Substitutions in a minibinder against a Corynebacterium HTH HARE-type domain-containing protein

Target sequence: MGWREAILTILREAGEPMAYKDIAAQIVSRGLVDAPDINPEIATHAAITGLKVDGVVAAAPRGQYQLAE

Starting binder sequence: SVAGMTPDQLEDLWLELLEKVAIRLVKEHPGVSDEDGAKVEIRAGQRHPGITTEAEAERHMRAALPEVLREEAAAANQ

Modelled complex:
Amino acid sequence: MGWREAILTILREAGEPMAYKDIAAQIVSRGLVDAPDINPEIATHAAITGLKVDGVVAAAPRGQYQLAE
Amino acid sequence: SVAGMTPDQLEDLWLELLEKVAIRLVKEHPGVSDEDGAKVEIRAGQRHPGITTEAEAERHMRAALPEVLREEAAAANQ
């Protein structure tokens, strides 16, 4: 699955805001994205940028992110 | 001030600066998709850890952008 799909899956399952580092840790531990040459924290943060531009994800307090309604 | 920041705080600042520039690039350039912006962030971020100013982030992101776009155009032609 791609980075965007993985992030949305994790946020949907959590039902609460999450820090990008925690999202990246779940992507790695669950093997959701097969990208061995890519730093997962950079890639997660970069994909969240696009999701924020699209209005799908919103920032939350303490540097967290959540699904936009 | 960056003087009192931990390594983790500096990393977060660095990624936030790259994000800010990525949003600007996608907005300024109709031919740049969100996916292209993410590829530029990854490339610039992996090449230049420890950026602490927006000017540095912009310089490195704008340097990476044509490389990413050239690679995407080459891939599309295969």

All structures and binding outcomes here are computed, and none has been checked by experiment.

1. In helix 1 of the binder, L15 rests against target Y20, I42 and H45. What happens when L15G removes its side chain?

Prediction: Computed binding is about unchanged, and the start remains the running best. G15 makes no lasting contact and the binder adopts a different pose, so this step says little about leucine's value in the original one.

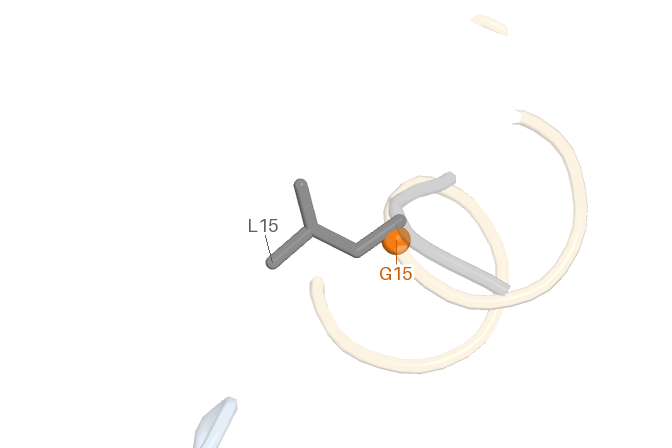
L15G, with the old binder overlaid on the new pose and no target residue near enough to draw; close-ups show old side chains in gray, new ones in orange and target residues in blue. Dashes in these pictures mark polar contacts in a single prediction; the text counts only contacts that most of the models share.

2. Binder E41, in helix 2, touches target A46 and hydrogen-bonds to T49. How does the charge reversal E41R fare?

Prediction: The variant is predicted to bind worse and is set aside. It has no reliable pose, but arginine's length or positive charge may suit this spot poorly.

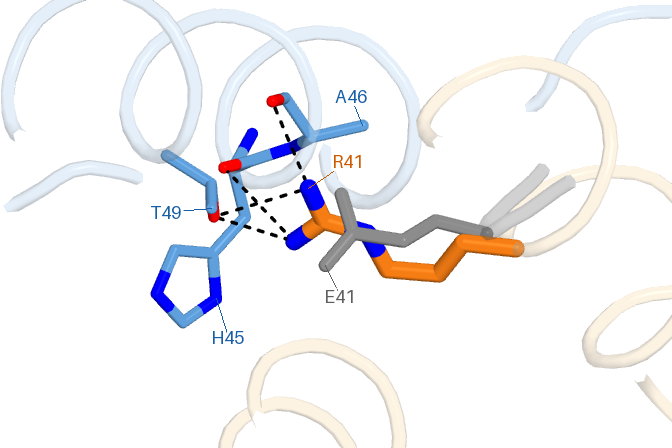
Binder E41R with target H45, A46 and T49.

3. Binder D34, in helix 2, lies against target G50 and V53, close to D54. What does D34T do?

Prediction: Computed binding goes up sharply, making this the running best. T34 keeps both contacts and also touches and hydrogen-bonds to target D54. The gain probably comes from replacing repulsion between two carboxylates with a neutral hydroxyl that can donate a hydrogen bond.

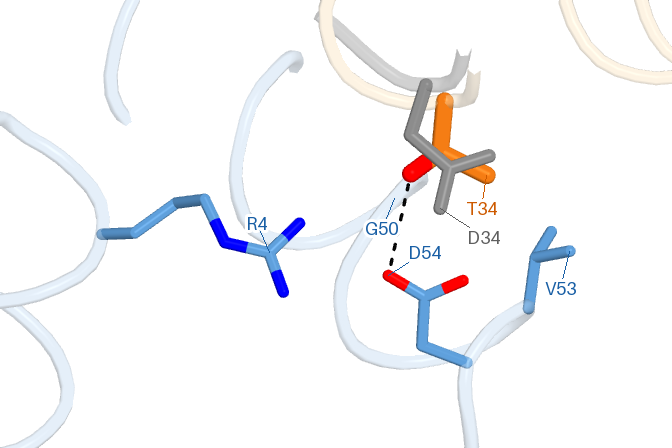
D34T with target R4, G50, V53 and D54.

4. Binder Q46, in helix 2, meets a target loop, touching I38 and N39 and hydrogen-bonding to the backbone of D37 and N39. What follows from Q46I?

Prediction: Predicted affinity decreases greatly, so Q46 stays. I46 only grazes target I42, and binder L15 loses contact with that residue. New contacts from binder E41 to target H45 and binder I42 to target A46 do not compensate. The likely cause is that isoleucine's side chain cannot hydrogen-bond to the loop.

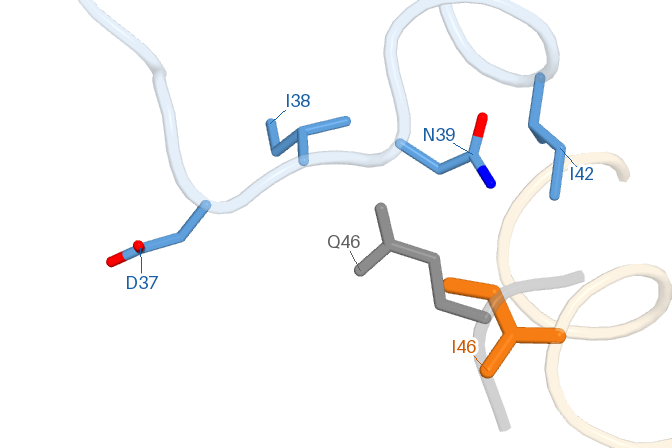
Q46I with target D37, I38, N39 and I42.

5. What is the effect of L15E, which puts a carboxylate where the binder's leucine meets target Y20, I42 and H45?

Prediction: The substitution is computed to be unfavorable and is dropped. E15 hydrogen-bonds to target Y20 and still touches H45, but leaves I42. Helix 2 gains contacts, while helix 1 loses the links from D8 to target K21, D12 to Y20 and E19 to H45. A charge on this largely nonpolar patch seems to unsettle its neighbors.

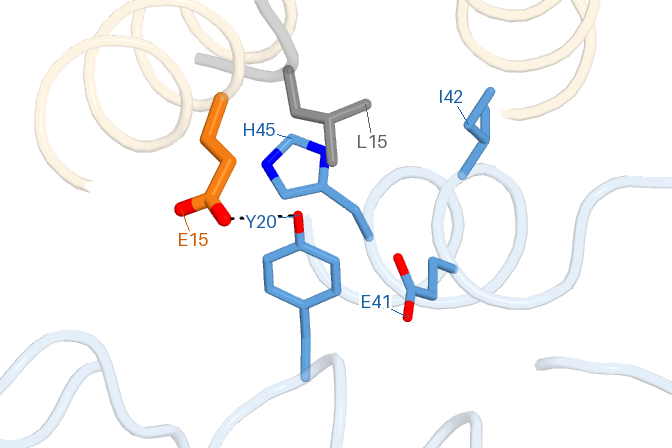
L15E with target Y20, E41, I42 and H45.

6. One turn beyond L15 and its contacts with target Y20, I42 and H45, binder E19 touches target H45 and T49 and forms a salt bridge with K52. How do L15T and E19L fare together?

Prediction: Computed binding goes down steeply, and neither is kept. No dependable pose emerges, and this step alone cannot divide the loss between them.

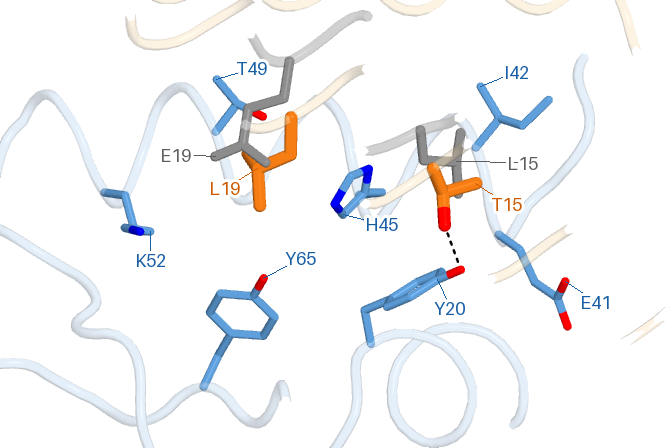
L15T and E19L with target Y20, E41, I42, H45, T49, K52 and Y65.

7. Binder E19 pairs with target K52, and binder Q46 bonds to the target loop. What if E19N and Q46W are combined?

Prediction: The pair is expected to reduce affinity greatly and is discarded. The binder cannot be placed with confidence. Disturbing two polar attachments at once may be responsible, though their separate effects are unknown.

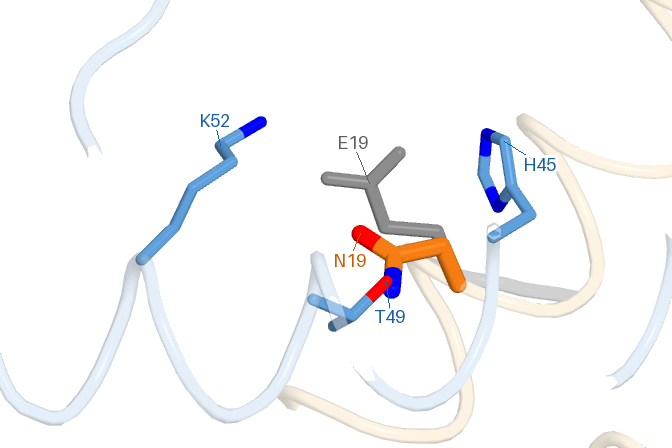
E19N with target H45, T49 and K52, the variant overlaid on the earlier design's pose.

8. What does E19L do alone, replacing the glutamate beside target H45, T49 and K52?

Prediction: The variant is predicted to bind far worse, again without a trustworthy pose, and E19 stays. This substitution could therefore account for the loss in step 6. Leucine offers neither charge nor side-chain hydrogen bonds, which probably leaves this polar patch unsatisfied.

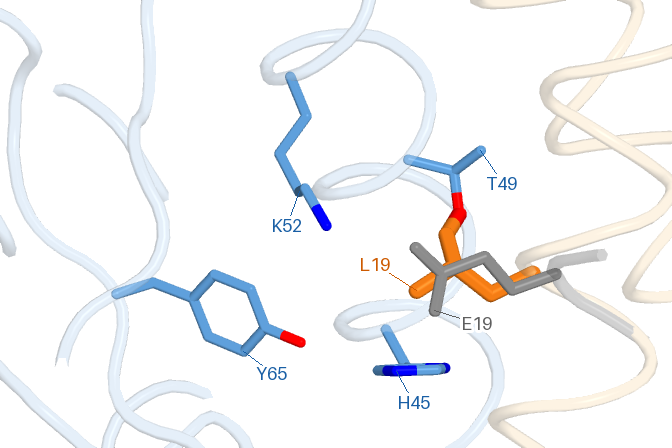
E19L with target H45, T49, K52 and Y65.

9. Binder E35, in helix 2, lies against target R4 and forms a salt bridge with it. How does binding respond to E35K?

Prediction: Predicted affinity holds about level, and the running best stands. K35 still touches R4 without the salt bridge, suggesting that this ion pair contributes little.

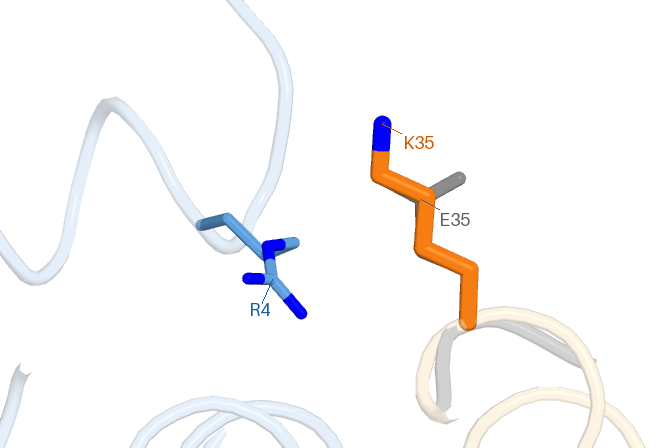
E35K with target R4.

10. Binder V26, in helix 1, has no consistent contact with the target. What comes of enlarging it with V26L?

Prediction: Predicted affinity increases greatly, and V26L joins D34T in the running best. L26 just brushes target V53, while binder I23 loses its close contact there. These small shifts do not explain so large a gain.

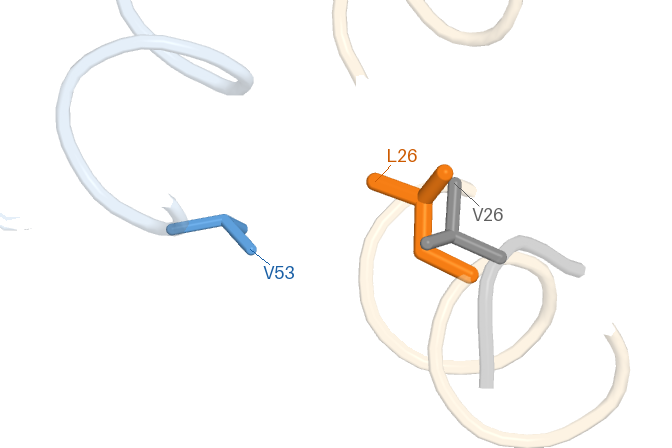
V26L with target V53.

11. Binder D12, in helix 1, hydrogen-bonds to target Y20. What is expected of D12Y?

Prediction: Computed binding goes down, so D12 is retained. Y12 finds no stable partner on the target, so the bulky ring apparently gives up a hydrogen bond for nothing in return.

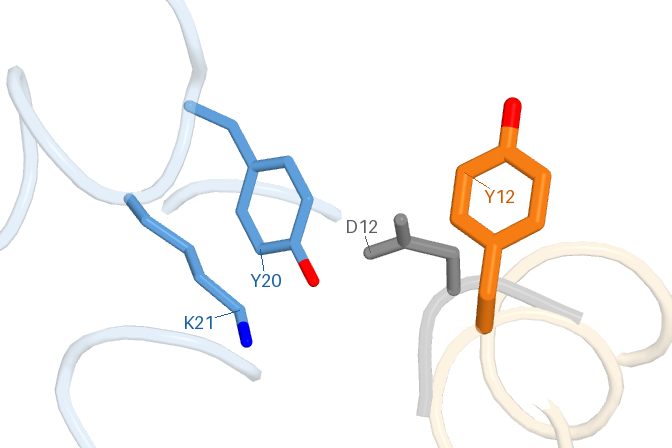
D12Y with target Y20 and K21.

12. Binder H60 sits in helix 3 and makes no sustained target contact. What does H60E do?

Prediction: The substitution is expected to reduce affinity and is left out. E60 does not engage the target either, so contacts offer no explanation.

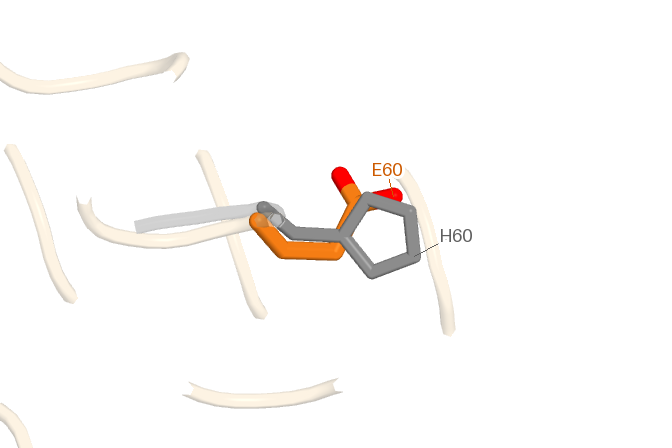
H60E, with no target residue near enough to draw.

13. In helix 1, binder E11 forms a salt bridge with target K21 while lying near target E41, and binder W14 touches target I42. How do E11Q and W14M fare together?

Prediction: The variant is predicted to bind better and becomes the running best. Q11 trades the salt bridge for hydrogen bonds to target Y20 and E41, while M14 keeps the contact with target I42. Relief of charge repulsion is plausible, but neither substitution is tested alone.

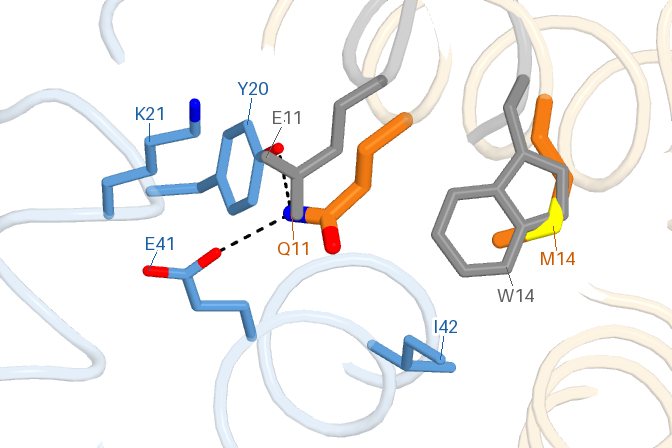
E11Q and W14M with target Y20, K21, E41 and I42.

14. Binder Q46 still bonds to the backbone of target D37 and N39. What happens with the aromatic substitution Q46F?

Prediction: Predicted affinity decreases, and Q46 stays. F46 only skims target I42, although binder I42 gains contact with that residue. As in step 4, a nonpolar side chain seems unable to replace the amide's bonds to the loop.

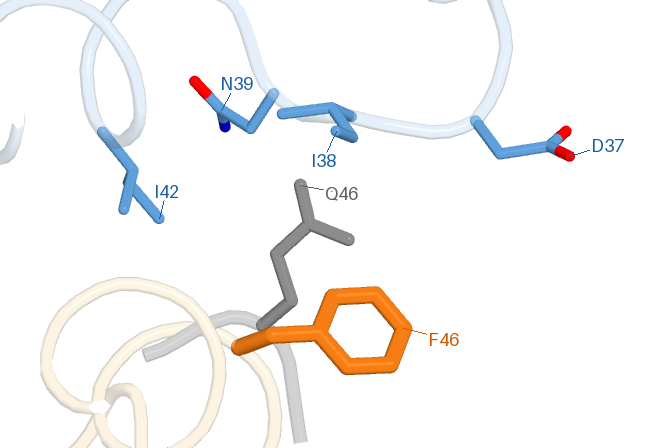
Q46F with target D37, I38, N39 and I42.

15. Binder I23, in helix 1, lightly touches target T49 and V53, while binder I42, in helix 2, rests on target A43 and A46. What results from I23V with I42V?

Prediction: Computed binding hardly moves, and the pair is not adopted. V23 keeps the light contacts, and V42 meets target I38, I42 and A43. Both sites appear to tolerate a smaller nonpolar residue.

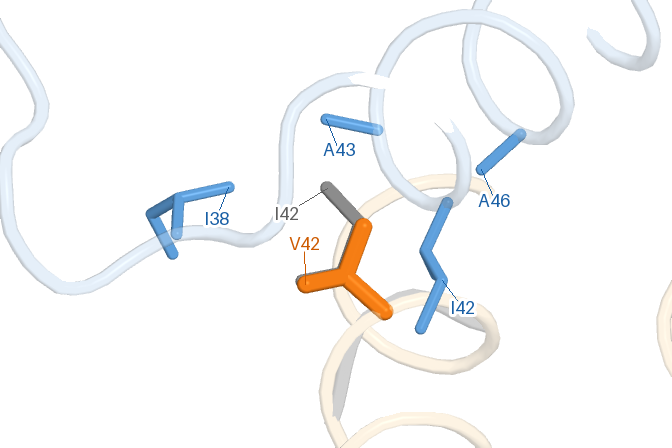
Binder I42V with target I38, I42, A43 and A46.

16. Binder A22, in helix 1, grazes target T49, and binder A38, in helix 2, sits against target A46. What do A22L and A38E do together?

Prediction: The pair is computed to be unfavorable, so both alanines remain. L22 presses against target T49, and E38 touches target A46 and A47 and forms a salt bridge with R4. However, binder E41 shifts its hydrogen bond from target T49 to H45. Crowding by either new side chain may outweigh the added contacts.

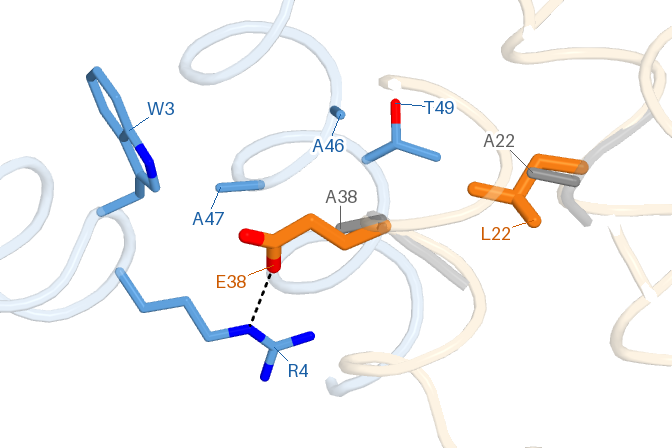
A38E and A22L with target W3, R4, A46, A47 and T49.

17. How does A38I alone fare, replacing the binder's alanine against target A46?

Prediction: Computed binding goes down, and A38 stays. The isoleucine reaches target R4, A46 and A47, but binder I42 loses its contact with A46. Together with step 16, this suggests that a small residue lets the helices sit closely.

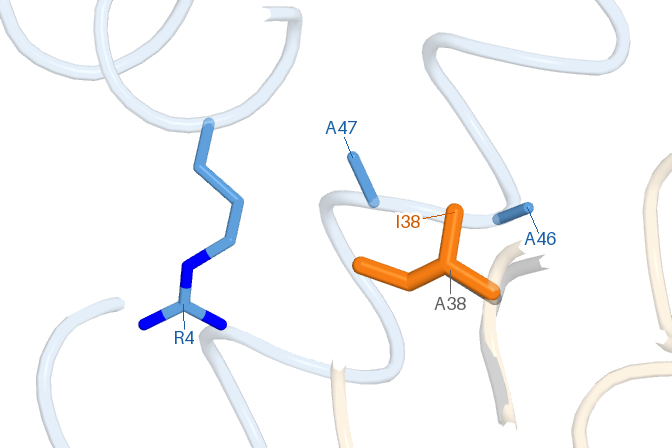
A38I with target R4, A46 and A47.

18. Binder D12 hydrogen-bonds to target Y20, and binder E19 meets target H45, T49 and K52. What follows from D12L with E19T?

Prediction: Predicted affinity is about the same, leaving the running best in place. L12 lies against Y20, while T19 loses the salt bridge but hydrogen-bonds to H45 and T49. Position 19 may need polarity more than charge, although the two substitutions could be offsetting each other.

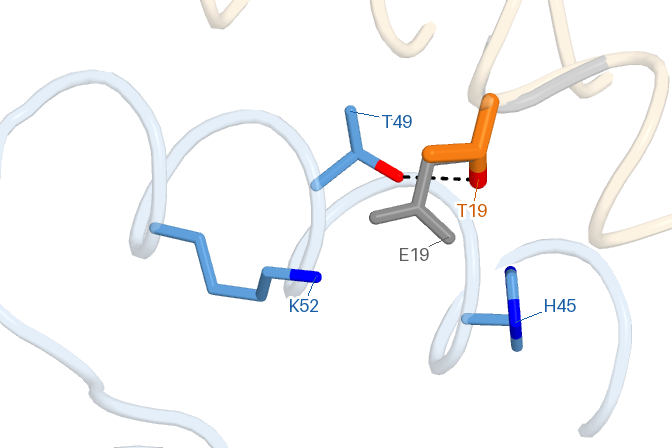
E19T with target H45, T49 and K52.

19. Binder E41 touches target A46 and T49 and hydrogen-bonds to the latter. What does E41S do?

Prediction: The substitution is computed to be roughly neutral and is not kept. S41 only brushes target I42 and A46, and binder I42 loses its A46 contact. Target T49 gains a hydrogen bond from binder E19 and closer contact with binder I23, which may compensate.

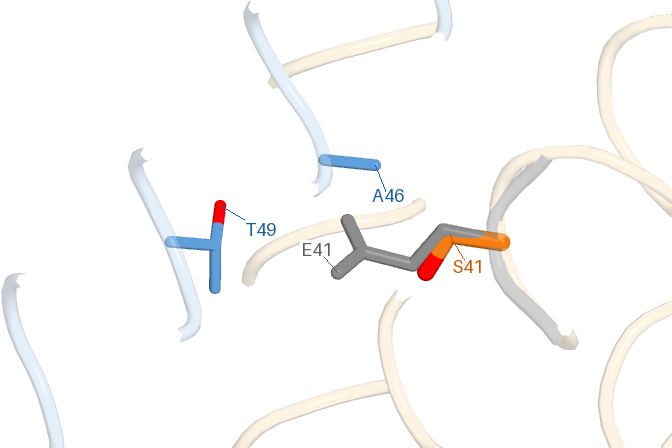
Binder E41S with target A46 and T49.

The best design overall is that of step 13, which carries E11Q, W14M, V26L and D34T. Its interface is modelled with confidence, and it is predicted to bind far better than the start.

Final binder sequence: SVAGMTPDQLQDLMLELLEKVAIRLLKEHPGVSTEDGAKVEIRAGQRHPGITTEAEAERHMRAALPEVLREEAAAANQ

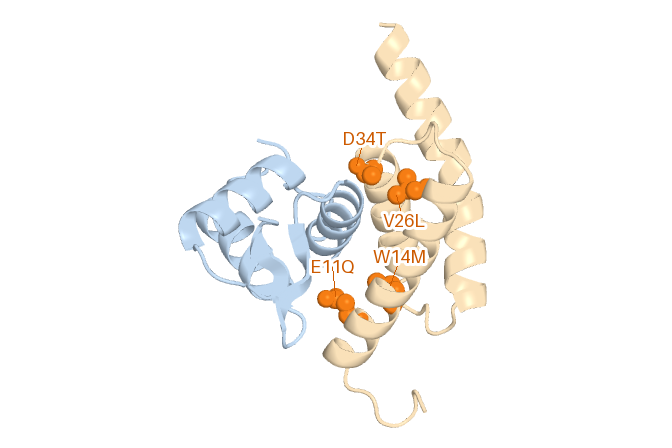
The final complex, with the target in pale blue, the binder in pale orange and side chains that differ from the start as orange spheres.

The predictions favor neutral hydrogen-bonding residues opposite the target's acids: T34 beside target D54 and, less certainly, Q11 beside target E41. They also favor glutamine at binder position 46 for the backbone of the target's D37 to N39 loop, and a polar residue at 19 for the patch around target H45, T49 and K52.

Among nonpolar residues, the preferred design places M14 and L15 against target I42, and binder I42 against target A43 and A46, with a small alanine at 38. Leucine at 26 is strongly favored despite little contact. Binder D8 and D12 add polar links to target K21 and Y20, while the acids at binder positions 35 and 41 appear replaceable.

The predictions disfavor an acid at binder position 15 or 34, leucine at 19, nonpolar residues at 46 and bulk at 38, along with arginine at 41, tyrosine at 12 and glutamate at 60.